# Nanobody mutations against a DUF6265 domain-containing protein

The target is a DUF6265 domain-containing protein from Flavilitoribacter nigricans.

Target sequence: MSRSERQRIGSMKYPHQKQTGLKNGVLATARPGWSGSEWCWKFSLLIWLGLFLSCSAAKTERLDFLTGTWKVSGKEQYEVWEKNGKRGFRGYAYRGTGAEQQITERLEIRLRNGRLVYEATVPDQNEGATIRFSLNEALTDRFSFENAQHDFPKKIQYRLLTADRIEVTVLGEAGKGFSYIQERE

Starting nanobody (both chains numbered sequentially): QVQLQESGGGLVQAGGSLRLSCAAAGRPISRYDVGWFRQAPGKEREFVGTMSRLGGYTYYADSVKGRFIISRDNAKNTVYLQMNSLKPEDTAVYYCAAKDSGRFFGGRYDYWGQGTQVTVSS

The predicted pose of the binder on its target:
Amino acid sequence: MSRSERQRIGSMKYPHQKQTGLKNGVLATARPGWSGSEWCWKFSLLIWLGLFLSCSAAKTERLDFLTGTWKVSGKEQYEVWEKNGKRGFRGYAYRGTGAEQQITERLEIRLRNGRLVYEATVPDQNEGATIRFSLNEALTDRFSFENAQHDFPKKIQYRLLTADRIEVTVLGEAGKGFSYIQERE
Amino acid sequence: QVQLQESGGGLVQAGGSLRLSCAAAGRPISRYDVGWFRQAPGKEREFVGTMSRLGGYTYYADSVKGRFIISRDNAKNTVYLQMNSLKPEDTAVYYCAAKDSGRFFGGRYDYWGQGTQVTVSS
Repeated sequence: MSRSERQRIGSMKYPHQKQTGLKNGVLATARPGWSGSEWCWKFSLLIWLGLFLSCSAAKTERLDFLTGTWKVSGKEQYEVWEKNGKRGFRGYAYRGTGAEQQITERLEIRLRNGRLVYEATVPDQNEGATIRFSLNEALTDRFSFENAQHDFPKKIQYRLLTADRIEVTVLGEAGKGFSYIQERE
Repeated sequence: QVQLQESGGGLVQAGGSLRLSCAAAGRPISRYDVGWFRQAPGKEREFVGTMSRLGGYTYYADSVKGRFIISRDNAKNTVYLQMNSLKPEDTAVYYCAAKDSGRFFGGRYDYWGQGTQVTVSS
């Protein structure tokens, strides 16, 4: 992982063409100063039930790029995401290929109390225990799911580099951790 | 459940090298992703590096990348941390930790050793 590579790529902003193409679930394209949250608030004052459902779809649609199968660059490690209705995303992580494939984690991103929450459950150990990380909505250049009460990691971040490349950053105390690139298959 | 015991800590001069061992008992270490963490006095425990169980993929914190190397010897049921070009700021108690499954960066490390002291003098 290279810190200079992240800085040279610059701030991750959603180009209008790549991120405005969310069909049917987005009533208007958003510019960097116009997040879905402000738009949702204004329409909630008018027709709150119907606009509330549209607001929920707008929040999850910002992560539509995540759907598909992602391979860690140079490794047989994979992360798969699919949409789970309007409530978010469901996925799993696995390692190996063919007969050696092993699912290592079940994953979800869900709306909970109006916030996107990343949930990870380890199949063999966390019997009923799910580790939750809440989206830091103040960031515009990445999606940072955070849990300050967790020892490691405290943050799991996704930064879109291109339509087919994302940088995943895993951070603990004092911002110490590591990053890697995932490529869309 | 796997039990972990670190060893190999001690006093070393800046610029020197030291190899820590993390011996596992109860279960084969080959079934776990392994991490190394460290805690300096008065600070919270911080990530040093990790090695996946499949493929042996490694990741390191920026502060140690290029100087520290994680390795695994499944026949001896042991994981190692080779620390080179040591600096006074590397002074800490070093912990090995293991997780049974989960993505190589997610999930919780459930099993921890008791730690070994590393002191780097200037």

All structures here are computed, and every effect on binding is a prediction drawn from them, not a measurement.

## Round 1: G107->Y

Binder G107, in CDR3, lightly contacts target E105, V122, H150, F152 and P153. G107->Y gives a worse binder in the prediction, and glycine stays. The variant cannot be placed reliably on the target, perhaps because this enclosed spot has no room for a ring.

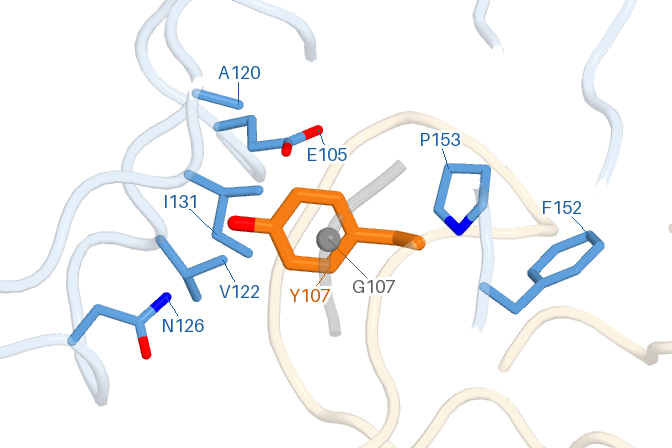
G107->Y overlaid on the earlier pose, with the old side chain gray, the new one orange and target residues, including E105, V122 and F152, blue. Throughout, dashed lines are the polar contacts of just the one model drawn; only those that persist from model to model count as bonds in the text.

## Round 2: F104->D

Binder F104, in CDR3, grazes target F178. Versus the best design so far, the F104->D variant is predicted to be much the weaker binder and is dropped. Its pose is uncertain. A carboxylate is probably ill suited to the aromatic surface nearby.

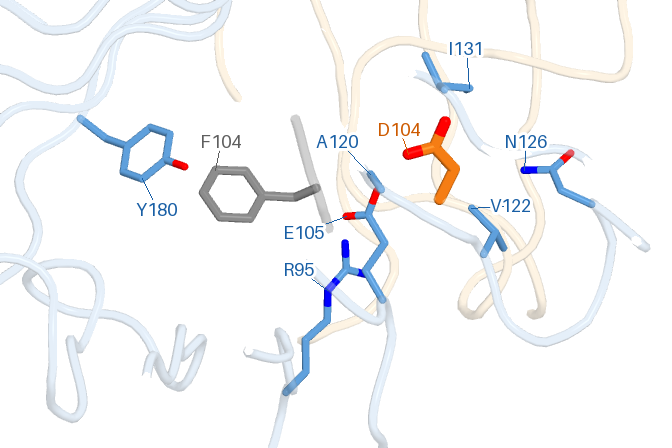
F104->D overlaid on the earlier pose, with target R95, E105 and Y180.

## Round 3: R53->Q

Binder R53, in CDR2, makes only marginal contact with target R95. The binder bearing R53->Q is expected to stick less well, so arginine remains. No dependable pose emerges, and the faint original contact does not explain the loss.

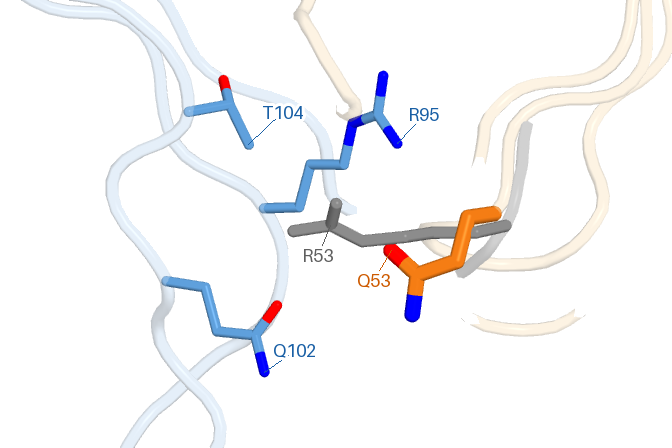
R53->Q overlaid on the earlier pose, with target R95, Q102 and T104.

## Round 4: F105->V

Binder F105, in CDR3, rests against target strand residues I156, V170 and Y180. The F105->V variant loses predicted affinity and is set aside. Its placement is unresolved; valine is probably too small to cover this hydrophobic patch.

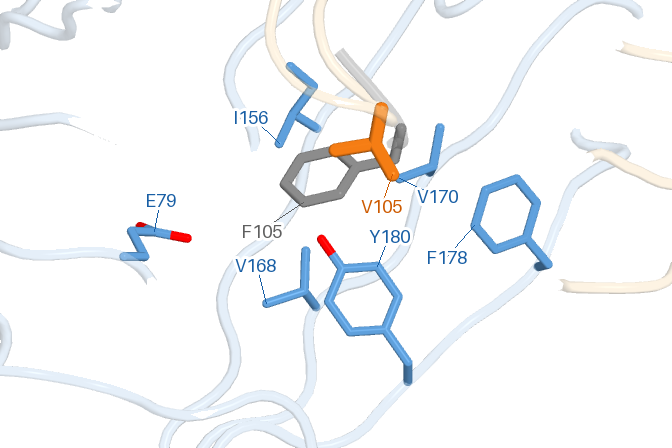
F105->V with target I156, V170 and Y180.

## Round 5: Y59->N

Binder Y59, in CDR2, hydrogen-bonds to target K75 and lies against K75, F178 and Y180. Y59->N is predicted to leave the binder far less able to bind, and is rejected. The model finds no reliable pose. Asparagine can hydrogen-bond, but likely lacks the reach and flat surface needed here.

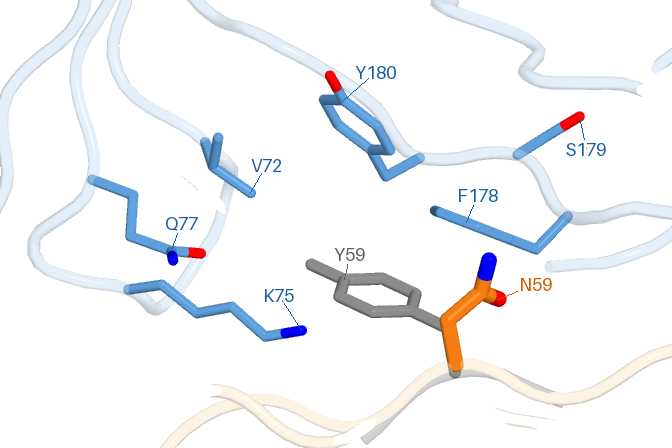
Y59->N overlaid on the earlier pose, with target K75, F178 and Y180.

## Round 6: R108->Q

Binder R108, in CDR3, brushes target I131, H150 and F152. Per the model, R108->Q probably impairs recognition of the target, and arginine is retained. The binding mode becomes uncertain. Arginine's length or charge may matter more than its light contacts suggest.

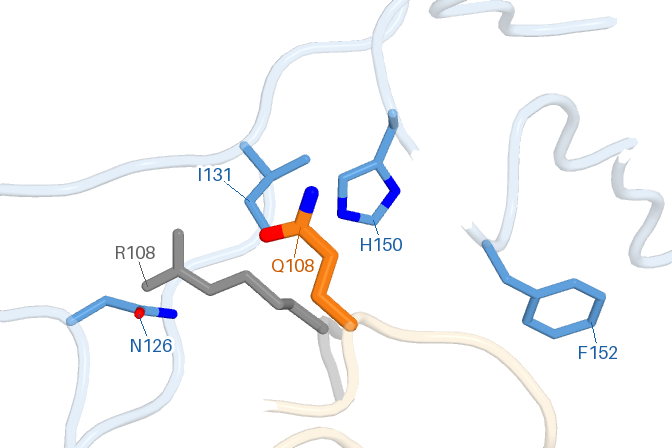
R108->Q overlaid on the earlier pose, with target I131, H150 and F152.

## Round 7: S101->A

Binder S101, in CDR3, sits in slight contact with target T104 and V122. S101->A yields a much worse predicted binder and is discarded. No pose is well supported. The contacts do not account for so large an effect, though the hydroxyl might help shape CDR3.

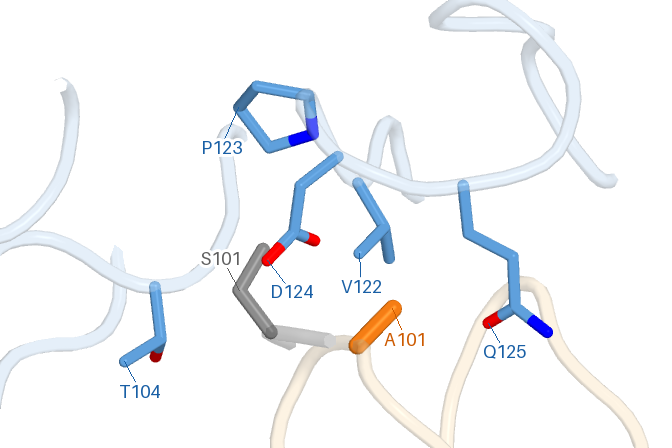
S101->A with target T104, V122 and D124.

## Round 8: R108->M

This mutation returns to binder R108, at the fringe of target I131, H150 and F152. Against the best design so far, the R108->M variant is modelled as the weaker binder and is not kept. Its pose is also unclear. Since neither a polar nor a long hydrophobic replacement serves, the charged guanidinium group may be what counts.

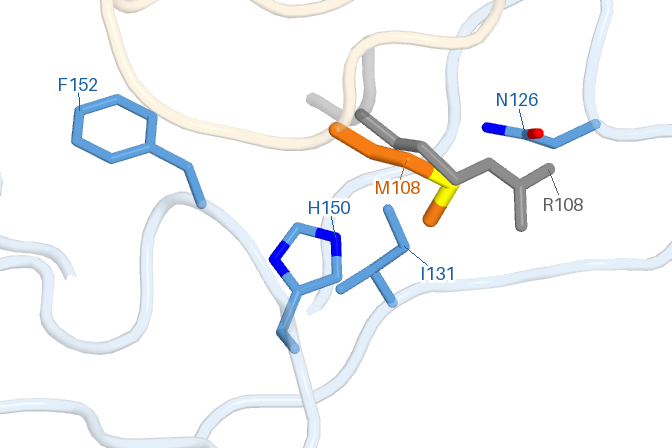
R108->M overlaid on the earlier pose, with target I131, H150 and F152.

## Round 9: Y59->D

Binder Y59, which spans target K75, F178 and Y180, now becomes acidic. With Y59->D, the binder is expected to hold the target far less well, so tyrosine stays. The variant has no trustworthy placement. Aspartate could in principle pair with K75, but both short polar replacements fare badly, which points to a need for the ring.

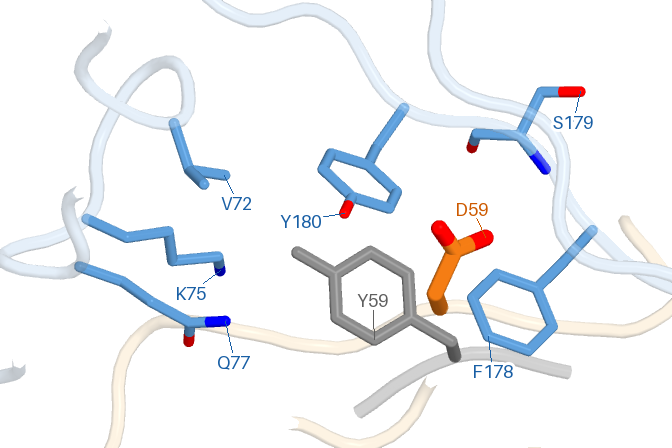
Y59->D with target K75, Q77, F178 and Y180.

## Round 10: F104->L

Binder F104, with its glancing contact to target F178, is exchanged for an aliphatic residue. The F104->L variant gains predicted affinity and becomes the best design so far. The pose shifts: the L104 backbone hydrogen-bonds to target E105, while the binder R103 backbone stops doing so. Binder Y59 gains a hydrogen bond to target Q77. Leucine may let the loop settle better while preserving the hydrophobic character that aspartate removed.

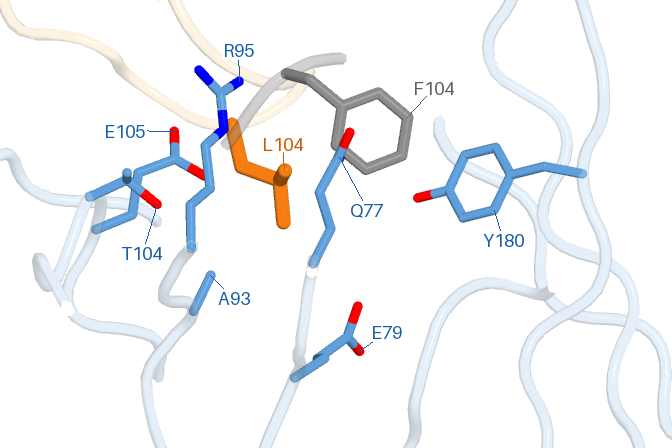
F104->L with target Q77, E105 and Y180.

## Round 11: G55->D

Binder G55, in CDR2, has no persistent contact with the target. G55->D is predicted to leave the binder better able to bind, and is carried forward with L104. D55 lies against target R95 and forms a salt bridge with it, the likely source of the gain. Binder S52 also hydrogen-bonds to R95, and the binder Y109 backbone to target D151.

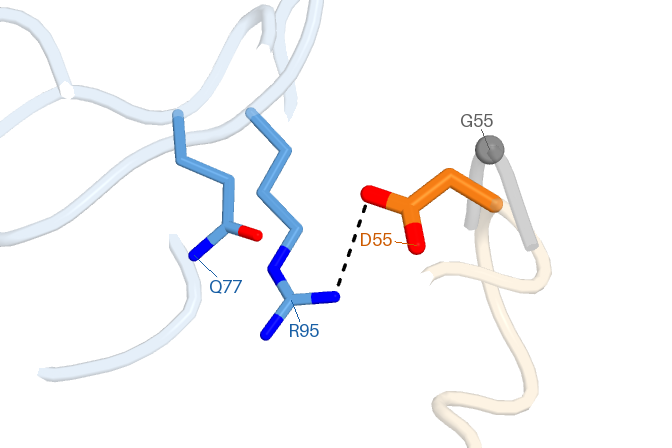
G55->D with target Q77 and R95.

## Round 12: F105->L

In the current pose, binder F105 sits against target I156 and V170. Per the model, F105->L probably impairs recognition severely, and it is dropped. L105 keeps V170 and makes a backbone hydrogen bond to target E105, but loses I156. Binder R103 also loses its packing against E105. Leucine appears unable to fill the ring's space.

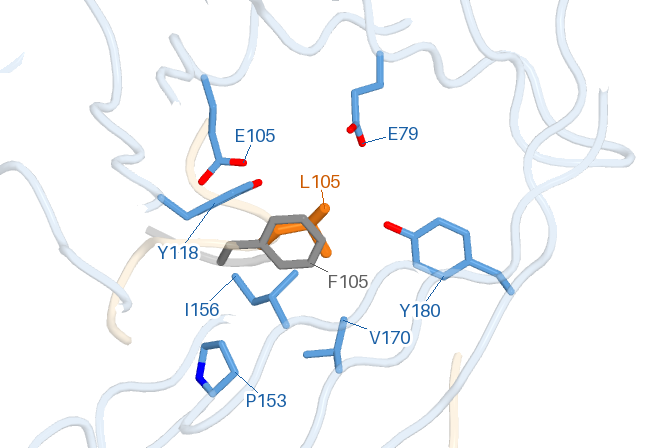
F105->L with target E105, I156 and V170.

## Round 13: Y57->F

Binder Y57, in CDR2, leans on target K75 and Q77 and hydrogen-bonds to the backbone of target E76. Y57->F makes a worse binder by prediction, so tyrosine is kept. F57 retains only the K75 contact. Binder Y59 gains a hydrogen bond to K75, but the salt bridge from binder D55 to target R95 disappears. The hydroxyl probably helps position CDR2.

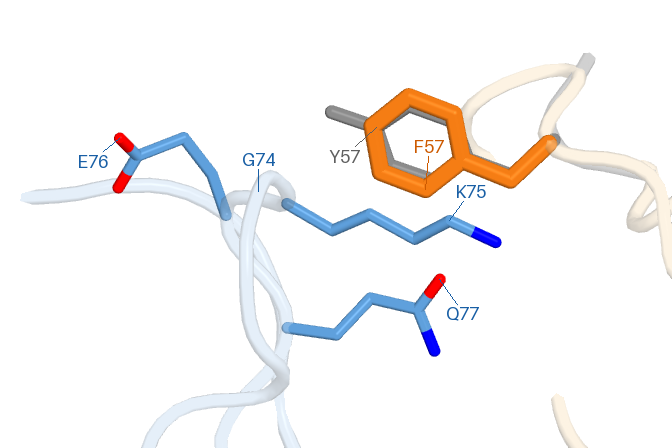
Y57->F with target K75, E76 and Q77.

## Round 14: F105->I

Binder F105, contacting target I156 and V170, is replaced by a beta-branched residue. Versus the best design so far, the F105->I variant is computed to be far weaker and is rejected. I105 meets target Y118 instead, and backbone hydrogen bonds from binder G107 and Y109 to target H150 and D151 are lost. With valine, leucine and isoleucine all unfavorable, hydrophobicity alone seems insufficient.

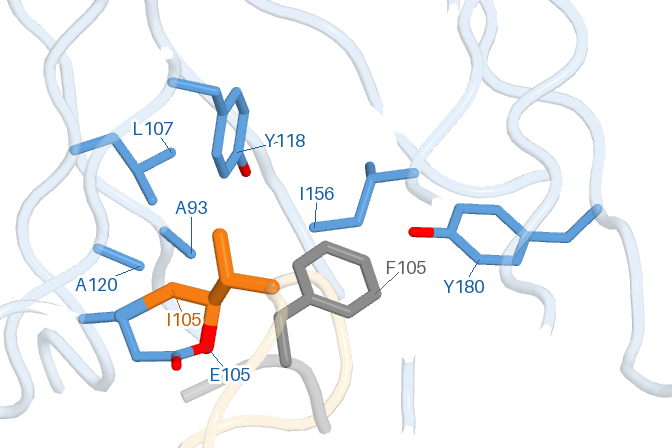
F105->I with target Y118, I156 and Y180.

## Round 15: R103->S

Binder R103, in CDR3, lies against target T104 and E105 and forms a salt bridge with E105, but is also near the like-charged target R95. The binder bearing R103->S is predicted to stick far better, and S103 joins L104 and D55 in the best design so far. Serine still contacts E105, now with a hydrogen bond. Binder L104 reaches target Y180 and bonds to E105 through its backbone, while binder S52 loses its bond to R95. Relief from repulsion and bulk plausibly outweighs the lost salt bridge.

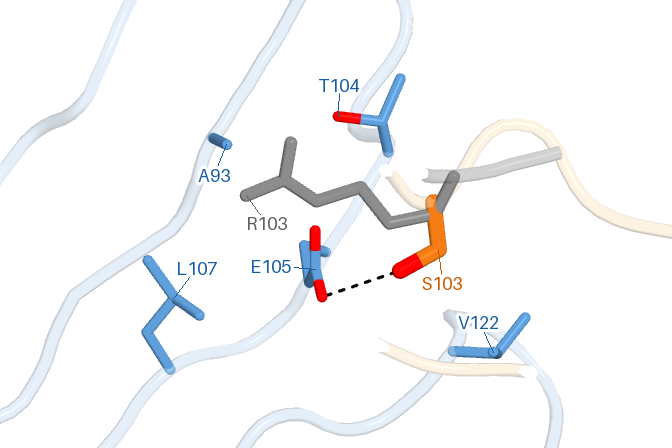
R103->S with target T104, E105 and L107.

## Round 16: L104->I

Binder L104 rests on target F178 and Y180, its backbone hydrogen-bonded to target E105. The L104->I variant roughly keeps its predicted affinity, and leucine remains. I104 preserves the backbone bond but contacts target V170 instead. Binder S103 trades its hydrogen bond to E105 for one to the target T104 backbone, and binder D55 gains packing against target R95. Either aliphatic shape seems to suit this hydrophobic surface.

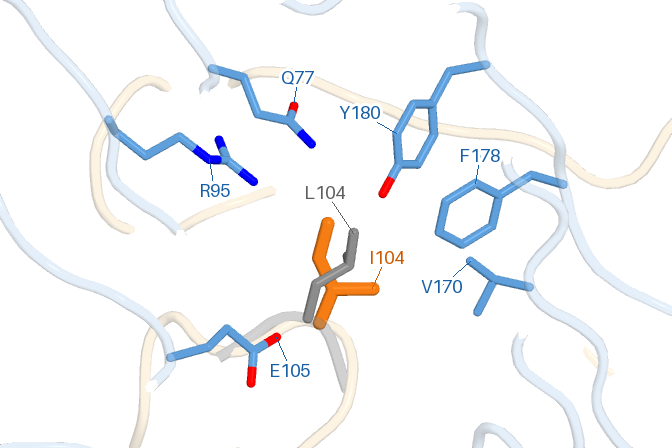
L104->I with target E105, V170, F178 and Y180.

## Round 17: S101->R

Binder S101 now sits against target V122. S101->R is expected to leave the binder far less able to bind, and serine stays. R101 only skims target V122 and D124. Binder Y57 loses its contacts with target E76, and binder Y59 loses packing against target Q77 while gaining a hydrogen bond to K75. Arginine may be too bulky, but alanine's result suggests that small size is not enough.

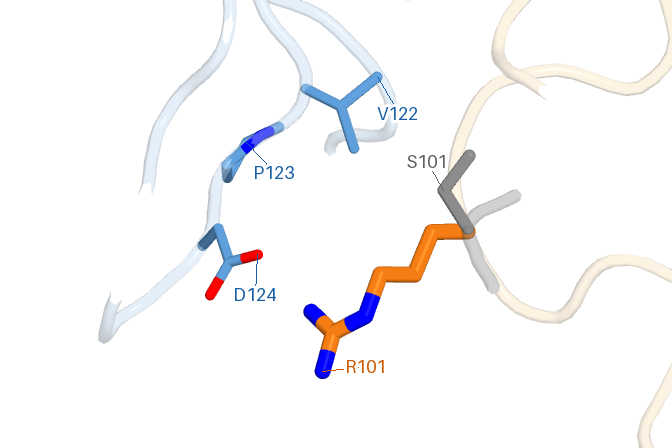
S101->R with target V122, P123 and D124.

## The resulting design

The overall best design, from round 15, carries G55->D + R103->S + F104->L. It is predicted to bind far better than the starting nanobody, with a confidently modelled interface.

Final sequence: QVQLQESGGGLVQAGGSLRLSCAAAGRPISRYDVGWFRQAPGKEREFVGTMSRLDGYTYYADSVKGRFIISRDNAKNTVYLQMNSLKPEDTAVYYCAAKDSGSLFGGRYDYWGQGTQVTVSS

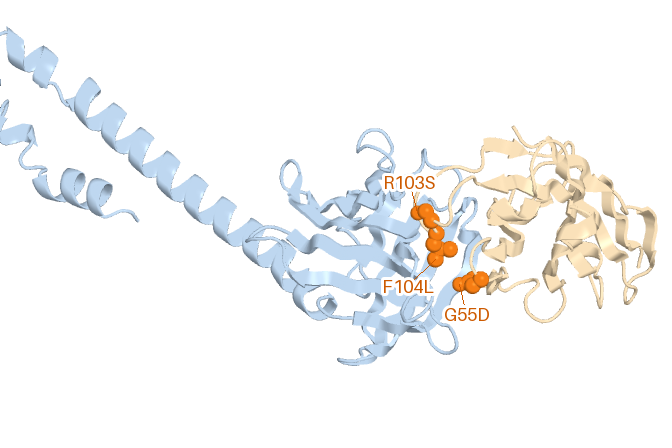
The whole final complex, with the target pale blue, the binder pale orange and the G55->D + R103->S + F104->L side chains as orange spheres.

## What the predictions favor

In CDR3, the predictions favor serine at 103, leucine or isoleucine at 104 and phenylalanine at 105. The backbone of binder residues 104 to 106 hydrogen-bonds to target E105, while L104 covers target F178 and Y180, and F105 meets target Y118 and I156. Serine is preferred at binder 101, beside target V122. Binder G107, R108 and Y109 follow the target loop at H150 and D151.

In CDR2, the favored residues are aspartate at 55, opposite target R95, and tyrosines at 57 and 59, which combine ring contacts with hydrogen bonds along target K75 to Q77. Binder framework residues F37 and F47 also contact target F152, although neither is varied here.

On the binder, the predictions argue against arginine at 103, aspartate at 104, aliphatic residues at 105, a bulky ring at 107, short polar residues at 59, and loss of the hydroxyl at 57 or 101. They also favor keeping R53 and R108, for reasons the contacts leave unclear.